Substitutions in a minibinder against 2-dehydro-3-deoxy-D-gluconate 5-dehydrogenase

The target is bacterial 2-dehydro-3-deoxy-D-gluconate 5-dehydrogenase, shown with this sequence: MALWIFLVNNAGICKLNKVLDFDRKDWDPMIDINLTAAFELSYEAAKFMIPQKSGKIVNICSLFSYLGGQWSPAYSATKHALAGFTKAYCDELGQYNIQVNGIAPGYYATEITTETRKNPETNQRVLDHIPANRWGETQDLMGAMVYLASRASNYVNGHLLVVDGGYLVR

The starting binder is: GKKKKKKKGKFESENGSTMDVNIEIEVDEDSEYEDIVEEAQDIMLNFLKNLFKAKTKSGKKPKRFLELYKLSFSNLFGFKVEIS

Folding the sequences together gives this model.
Amino acid sequence: MALWIFLVNNAGICKLNKVLDFDRKDWDPMIDINLTAAFELSYEAAKFMIPQKSGKIVNICSLFSYLGGQWSPAYSATKHALAGFTKAYCDELGQYNIQVNGIAPGYYATEITTETRKNPETNQRVLDHIPANRWGETQDLMGAMVYLASRASNYVNGHLLVVDGGYLVR
Amino acid sequence: GKKKKKKKGKFESENGSTMDVNIEIEVDEDSEYEDIVEEAQDIMLNFLKNLFKAKTKSGKKPKRFLELYKLSFSNLFGFKVEIS
């Protein structure tokens, strides 16, 4: 029997808008996709993890689990909520040998960040804040995911592992 | 250069429903993390198998959950996940 049953909750969208323009059409989809979906998947996973006394849940959080930002109230709220959700299920499911943690990625070179990376001014503004002086790439996150899914992290619970090239310390 | 790492799974539930999964990702040739990528693929397949079996006991495919899980790995981690 596999000793690790693993769930990653990473479905997410980010919509930005000024405060007076940020309406329910921006808000509701982010609550559903970024937060409610993680709850729904975790609930289904818990149904088989609890009887087996074995499981790993990894929520993809964000720098905005720690920070806020202009024009991002729904995104920031959902990512803070995922941090709280991670702690809540750590506290409840730990007795069943289930670990619930999160990854907080920094700024990564993805399709979503393409326009920011192509604009010299915004690209440099991001890089100036990152001690590693580069955007993150997919391989930078893979080890964190596998670590949190493996037996190597059996005593890590309720934690957000920040993978940001040092962004949060500057 | 880059190469593709592919992993496939074929699963059948108690009610006779089936699910085929293909998971692939491009990695740099000679990458030090190829073993980590393969382990991630195995973890994904095992979870999808368990979710499929758990949900099909109720007689329906778990469309929303499969799509959400597929998105969870494609948007940030770069896996291409095909489920049929």
């Amino acid at each position: 029997m596999a000793l690790w049953i693993f769930l990653v909750n990473n479905a997410g969208i980010c919509k930005l808008n000024k405060v007076l323009d940020f309406d329910r059409k921006d808000w509701d989809p982010m609550i559903d996709i970024n937060l409610t979906a993680a709850f729904e998947l975790s609930y289904e996973a818990a149904k088989f993890m609890i009887p087996q006394k074995s499981g790993k849940i990894v929520n993809i959080c964000s720098l905005f689990s720690y920070l806020g930002g202009q024009w991002s109230p729904a995104y920031s709220a959902t990512k803070h909520a995922l941090a709280g959700f991670t702690k809540a299920y750590c506290d409840e499911l730990g007795q069943y040998n289930i670990q619930v943690n999160g990854i907080a990625p920094g700024y990564y070179a993805t399709e979503i960040t393409t326009e920011t990376r192509k604009n010299p001014e915004t690209n440099q503004r991001v890089l100036d804040h990152i001690p590693a002086n580069r955007w993150g790439e997919t391989q930078d996150l893979m080890g964190a995911m596998v670590y949190l899914a493996s037996r190597a992290s059996n005593y890590v619970n309720g934690h957000l592992l920040v993978v940001d090239g040092g962004y949060l310390v500057r | 250069g880059k190469k593709k790492k592919k992993k496939k799974g074929k699963f059948e539930s108690e009610n006779g429903s089936t699910m085929d999964v293909n998971i692939e990702i491009e990695v740099d040739e000679d990458s030090e993390y190829e073993d980590i990528v393969e382990e991630a693929q195995d973890i994904m397949l095992n979870f999808l198998k368990n979710l499929f079996k758990a949900k099909t006991k109720s007689g329906k495919k778990p469309k929303r959950f499969l799509e959400l899980y597929k998105l969870s790995f494609s948007n940030l981690f770069g896996f291409k996940v095909e489920i049929s």

Nothing here is measured: all structures and effects on binding are a model's predictions.

How does L68R/L76S alter the binder's interaction with the target? The predicted interaction is diminished, so the starting design remains the running best. Both leucines lie in the binder's second helix, L68 against target A37 and L41, and L76 against target P105, Y108 and L141. The candidate cannot be placed reliably, plausibly because charged and polar side chains suit these greasy surfaces poorly.

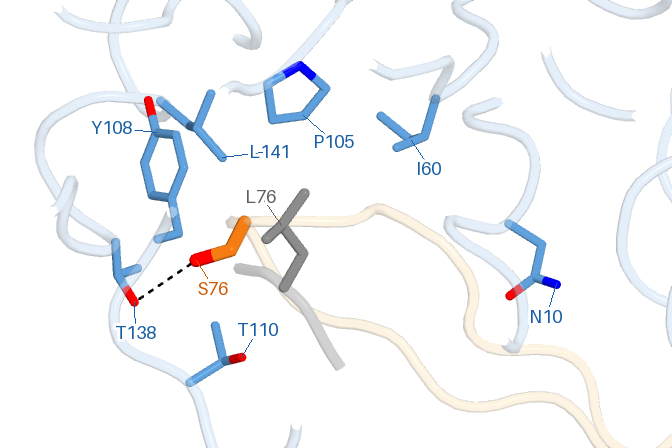
L76S near target P105, Y108 and L141, with the old side chain gray, the new one orange and target residues blue. Dashes in these pictures mark polar contacts in a single prediction; only those that persist from model to model count as bonds in the text.

Would the binder bind better or worse after L66G/S72L? Worse, the model predicts, and its placement becomes uncertain. Binder S72 hydrogen-bonds to the backbone of target V8 and N10, where leucine may be too bulky. Binder L66 has no lasting target contact, but glycine could loosen the second helix.

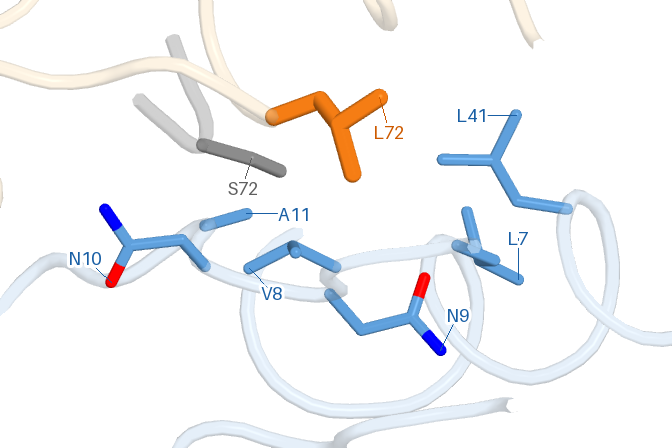
S72L near target V8, N9 and N10.

Does I36A/L68A make the binder stickier? No, it is predicted to be less sticky, with no dependable bound arrangement. I36, in the binder's first helix, rests on target M142 and V146, while binder L68 covers target A37 and L41. Alanines probably leave too little nonpolar surface at these patches.

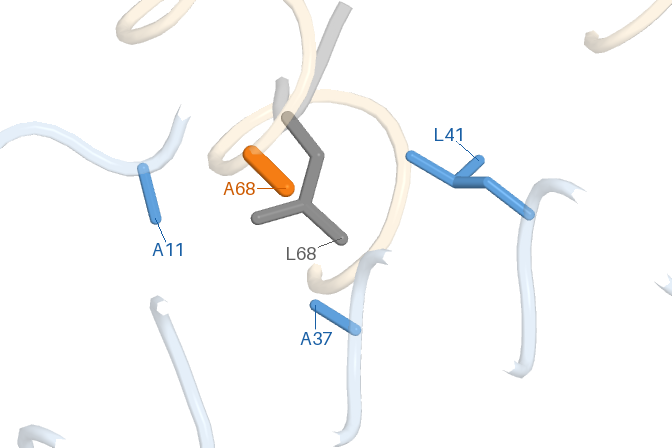
L68A near target A11, A37 and L41.

Is L68I/S72A positive, negative or null for affinity? Most likely null in the model, so the running best stays. Binder I68 only grazes target A37, and binder A72 gives up the serine's hydrogen bonds, while contact with target I60 passes from binder F77 to L76. Those hydrogen bonds seem dispensable, at least in this pairing.

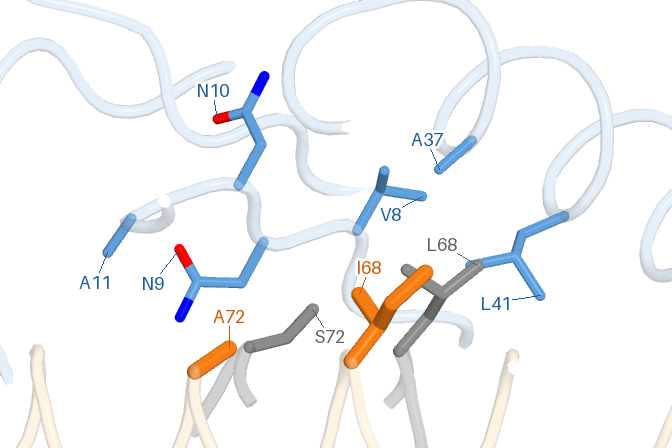
S72A and L68I near target V8, N10, A37 and L41.

What does K55R/L68V do to the interaction? The predicted interaction is greatly diminished, and no trustworthy complex emerges. Binder K55, in the first helix, forms a salt bridge with target E44, which arginine could in principle keep. Valine is shorter than leucine and less suited to a helix, but the contacts do not explain so large a loss.

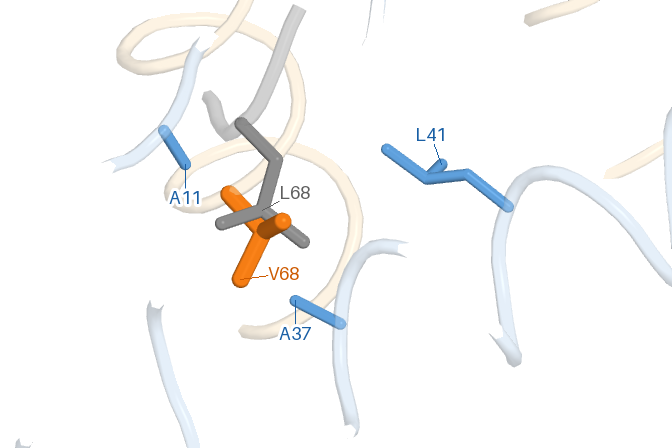
L68V near target A11, A37 and L41.

Is binding better or worse with A54V/K55F? Better, by prediction, and this candidate becomes the running best. Binder A54 touches only target F48, whereas valine also reaches target W4 and E44. Binder F55 trades the salt bridge for contact with target L41, and binder K60 now pairs with target E44. Broader nonpolar coverage may outweigh some packing lost elsewhere, though neither substitution can be credited alone.

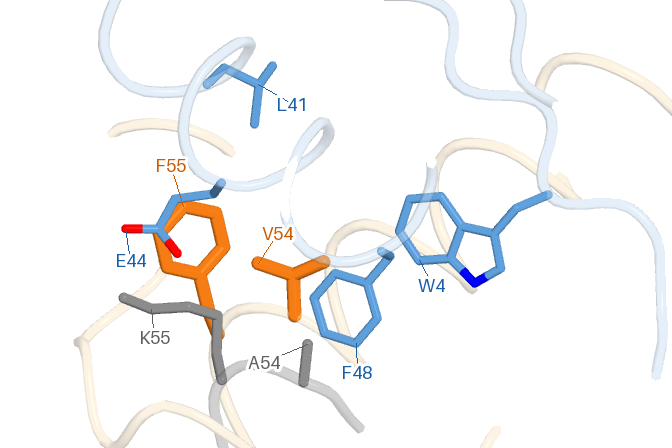
A54V and K55F near target W4, L41, E44 and F48.

Is the binder stickier with N46L/F65Y? Yes, it is predicted to be stickier, and both substitutions are carried forward. In the second helix, binder F65 only skims the target, whereas tyrosine settles against target A37 and L41 and hydrogen-bonds to target E40. A ring with a polar tip seems suited to this mixed surface. Binder position 46, in the first helix, has no persistent target contact before or after.

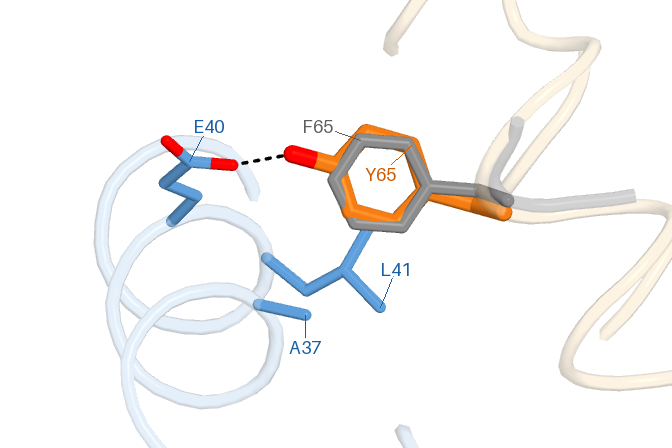
F65Y near target A37, E40 and L41.

How does Y33R/S58G rate for affinity? Most likely negative, according to the model. In a binder loop, R33 keeps the tyrosine's contact with target Q139 and adds a salt bridge to target D140, but approaches the like-charged target R134. Binder G58 loses a faint contact with target E44 and may weaken the first helix. Repulsion or flexibility could outweigh the new bridge.

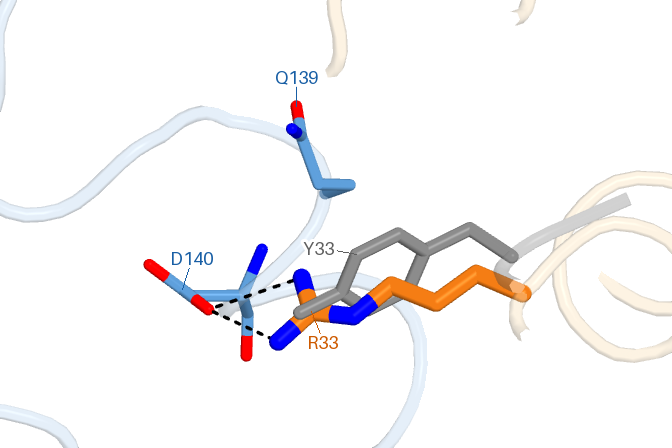
Y33R near target Q139 and D140.

How does I25L/L68Y change the interaction? It is diminished in the prediction. Binder L25, on a strand, meets target M142 more fully than isoleucine does, and binder Y68 reaches target I13 and I33, where leucine makes only glancing contacts. However, binder R64 loses its bridge to target E40, and binder Y65 leaves target L41. The larger ring may displace useful neighbors.

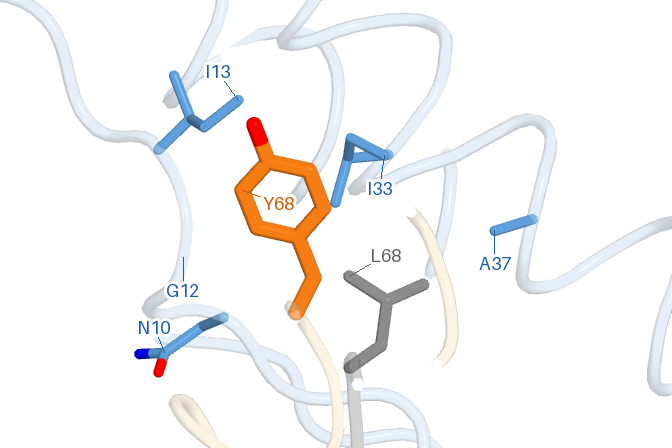
L68Y near target I13, I33 and A37.

Would I36V/V54T bind better or worse? Worse, the calculation suggests. Binder V36 still touches target M142, but binder T54 keeps only target F48 and loses E44, and binder K53 slips off target F48. Threonine has valine's shape with a hydroxyl replacing a methyl, which probably suits this aromatic neighborhood less well.

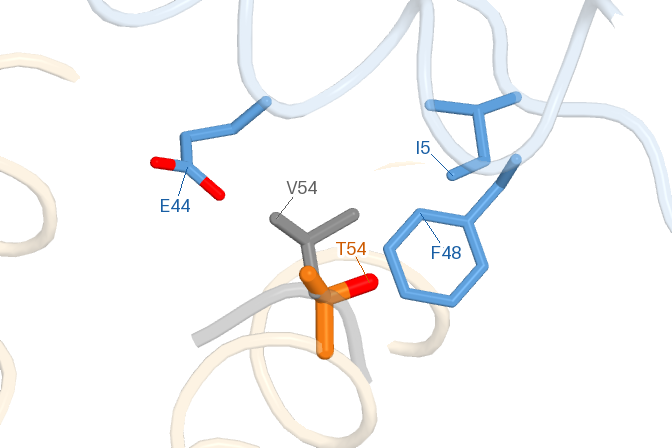
V54T near target E44 and F48.

Does V54A/Y65F make the binder stickier? No, the model has it less sticky. Both substitutions restore starting residues. Binder A54 merely brushes target F48, and binder F65 keeps target L41 but loses target A37 and the hydrogen bond to target E40. This fits a role for both the valine's bulk and the tyrosine's hydroxyl, without separating them.

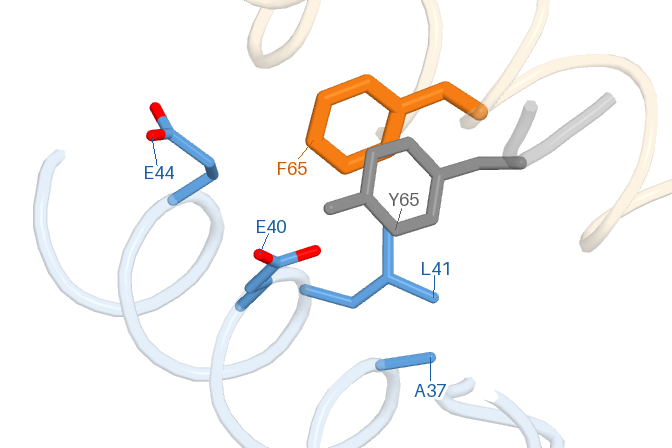
Y65F near target A37, E40 and L41.

Is I36Q/V54F positive, negative or null for affinity? Most likely strongly negative in the model, which finds no convincing placement. Glutamine puts a polar amide where binder I36 meets target M142. Phenylalanine may overfill the space that binder V54 occupies beside target E44 and F48. Either could be responsible.

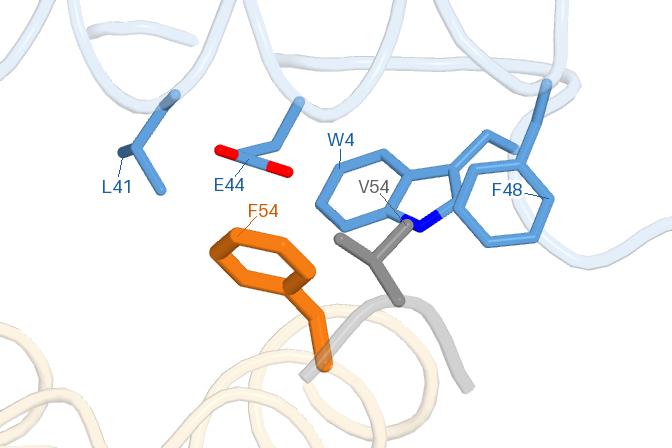
V54F near target W4, E44 and F48.

How does F47W/R64M affect the interaction? The computed interaction is diminished. Binder F47, in the first helix, lies against target F6 and L7; tryptophan keeps F6 but exchanges L7 for target V8 and M145. In the second helix, binder M64 loses arginine's salt bridges to target D32 and E40. Leaving this acidic pair unpartnered is a plausible cost, as is the shifted ring.

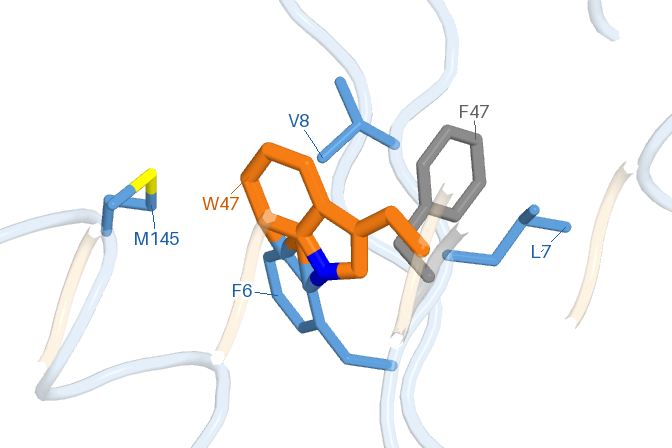
F47W near target F6, L7, V8 and M145.

Does the binder do better or worse with L46F/G78K? Its predicted binding is worse. Binder F46 gains only fleeting contact with target M1 and A2, while K78, in a binder loop, loses glycine's light touch on target T138. Farther away, binder Y65 loses target A37 and its hydrogen bond to target E40. The local contacts explain little of the decline.

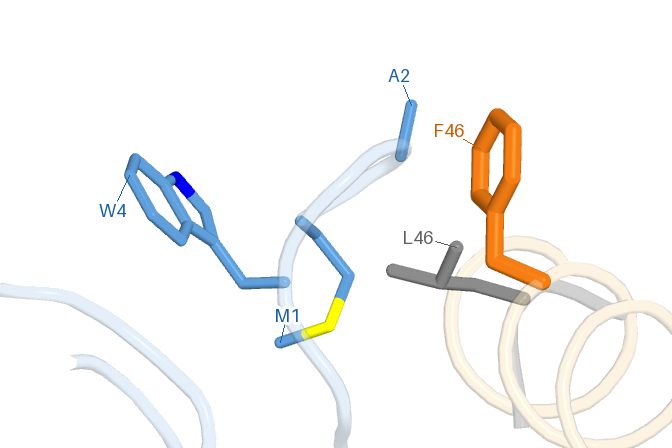
L46F near target M1, A2 and W4.

Would Y69F/L76N make the binder stickier? No, it is expected to be less sticky. In the second helix, binder Y69 hydrogen-bonds to target N9 and the backbone of target V8, which phenylalanine's ring cannot do. Binder L76 nestles against target A11, I60 and L141, whereas asparagine hardly engages the target. As with serine earlier, a polar residue seems ill suited here.

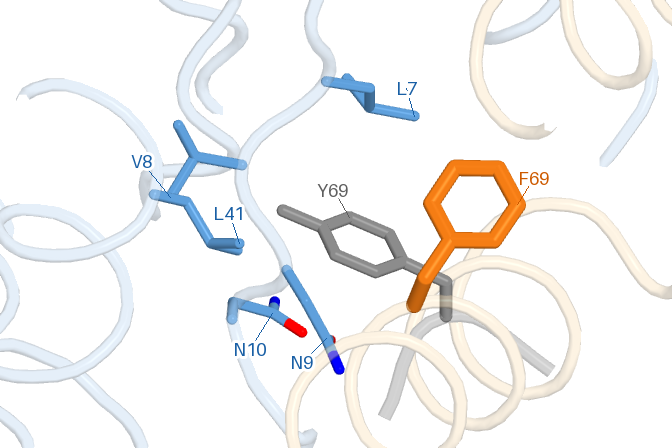
Y69F near target L7, V8 and N9.

How would K53L/V54L rate for affinity? Most likely positive, by prediction, and this candidate becomes the running best. Binder L53 rests on target W4, where lysine touches target L3 and F48. Binder L54 keeps target E44 and F48 and adds target F6 and A45, while binder I43 and F47 both gain target M145. Leucine at 54 may supply reach without phenylalanine's bulk, though the gain belongs to the pair.

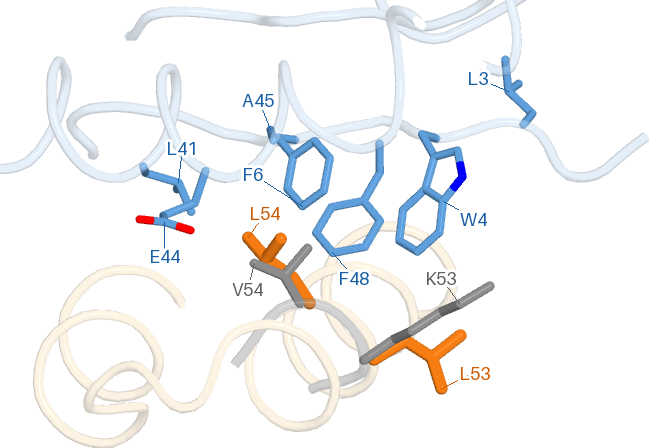
V54L and K53L near target W4, F6, E44, A45 and F48.

How does N50I/L53F alter the interaction? The modelled interaction is sharply diminished. Binder N50, in the first helix, hydrogen-bonds to the backbone of target L3 and I5. Isoleucine touches target I5 and F6 but cannot replace those bonds, and binder F53 leaves target W4 for F48. The target's exposed backbone probably needs a polar partner despite its greasy surroundings.

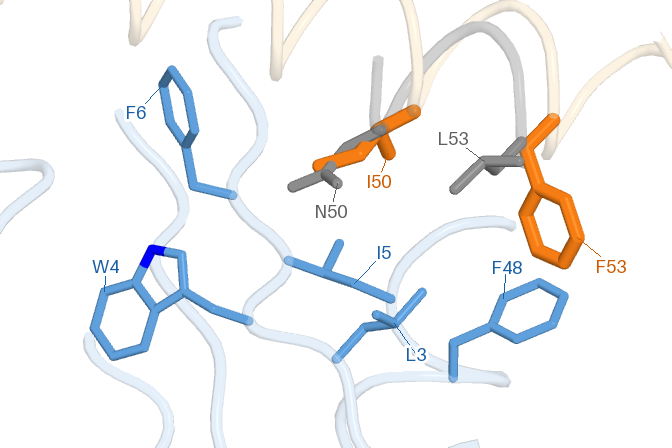
N50I and L53F near target L3, W4, I5 and F48.

Would binding be better or worse after V37M/F47M? Much worse, the model indicates. In the first helix, binder M37 keeps target M142 and adds Q139. Binder F47, however, spans target I5, F6, L7, M145 and A149, and methionine exchanges all of these for target V8. Losing a ring that bridges a target strand and helix is the likelier cause.

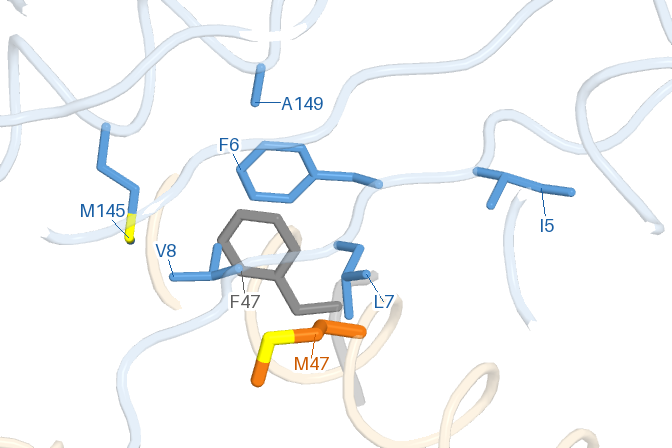
F47M near target I5, F6, L7, V8 and M145.

The overall best carries N46L/K53L/A54L/K55F/F65Y and is predicted to bind far better than the start, with a confidently modelled interface. Its sequence is: GKKKKKKKGKFESENGSTMDVNIEIEVDEDSEYEDIVEEAQDIMLLFLKNLFLLFTKSGKKPKRYLELYKLSFSNLFGFKVEIS

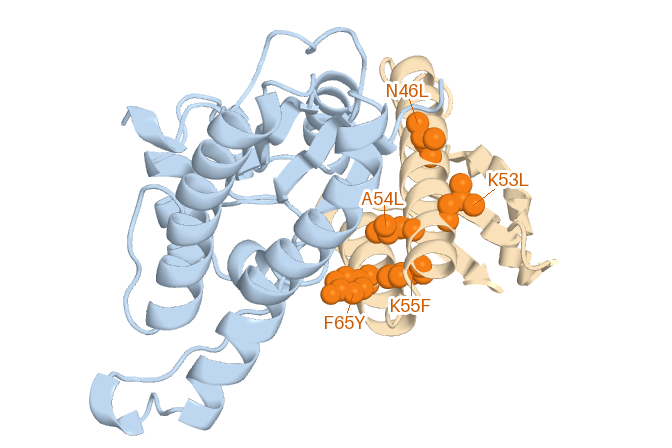
The whole final complex, with the target pale blue, the binder pale orange and side chains that differ from the start as orange spheres.

For this target, the predictions favor broad, well-fitted nonpolar contact, although paired substitutions make each position's role an inference. On the binder's first helix, they favor phenylalanine at 47 between the target's I5–L7 strand and M145, leucines at 53 and 54 against target W4 and F48 respectively, and isoleucine at 36 against target M142. Phenylalanine at 55 accompanies a predicted gain. On the second helix, binder L76 and F77 cover the patch around target L141, and binder position 68 accepts leucine or isoleucine.

The predictions also favor polar groups with specific partners: binder N50 and Y69 for the target's backbone, binder Y65 for target E40, and binder R64 for target D32 and E40. They disfavor polar residues at binder positions 36, 54 and 76, larger aromatic rings at 47, 54 and 68, methionine at 47, bulk at 72, glycine within the helices, and new contacts that come at the expense of established ones.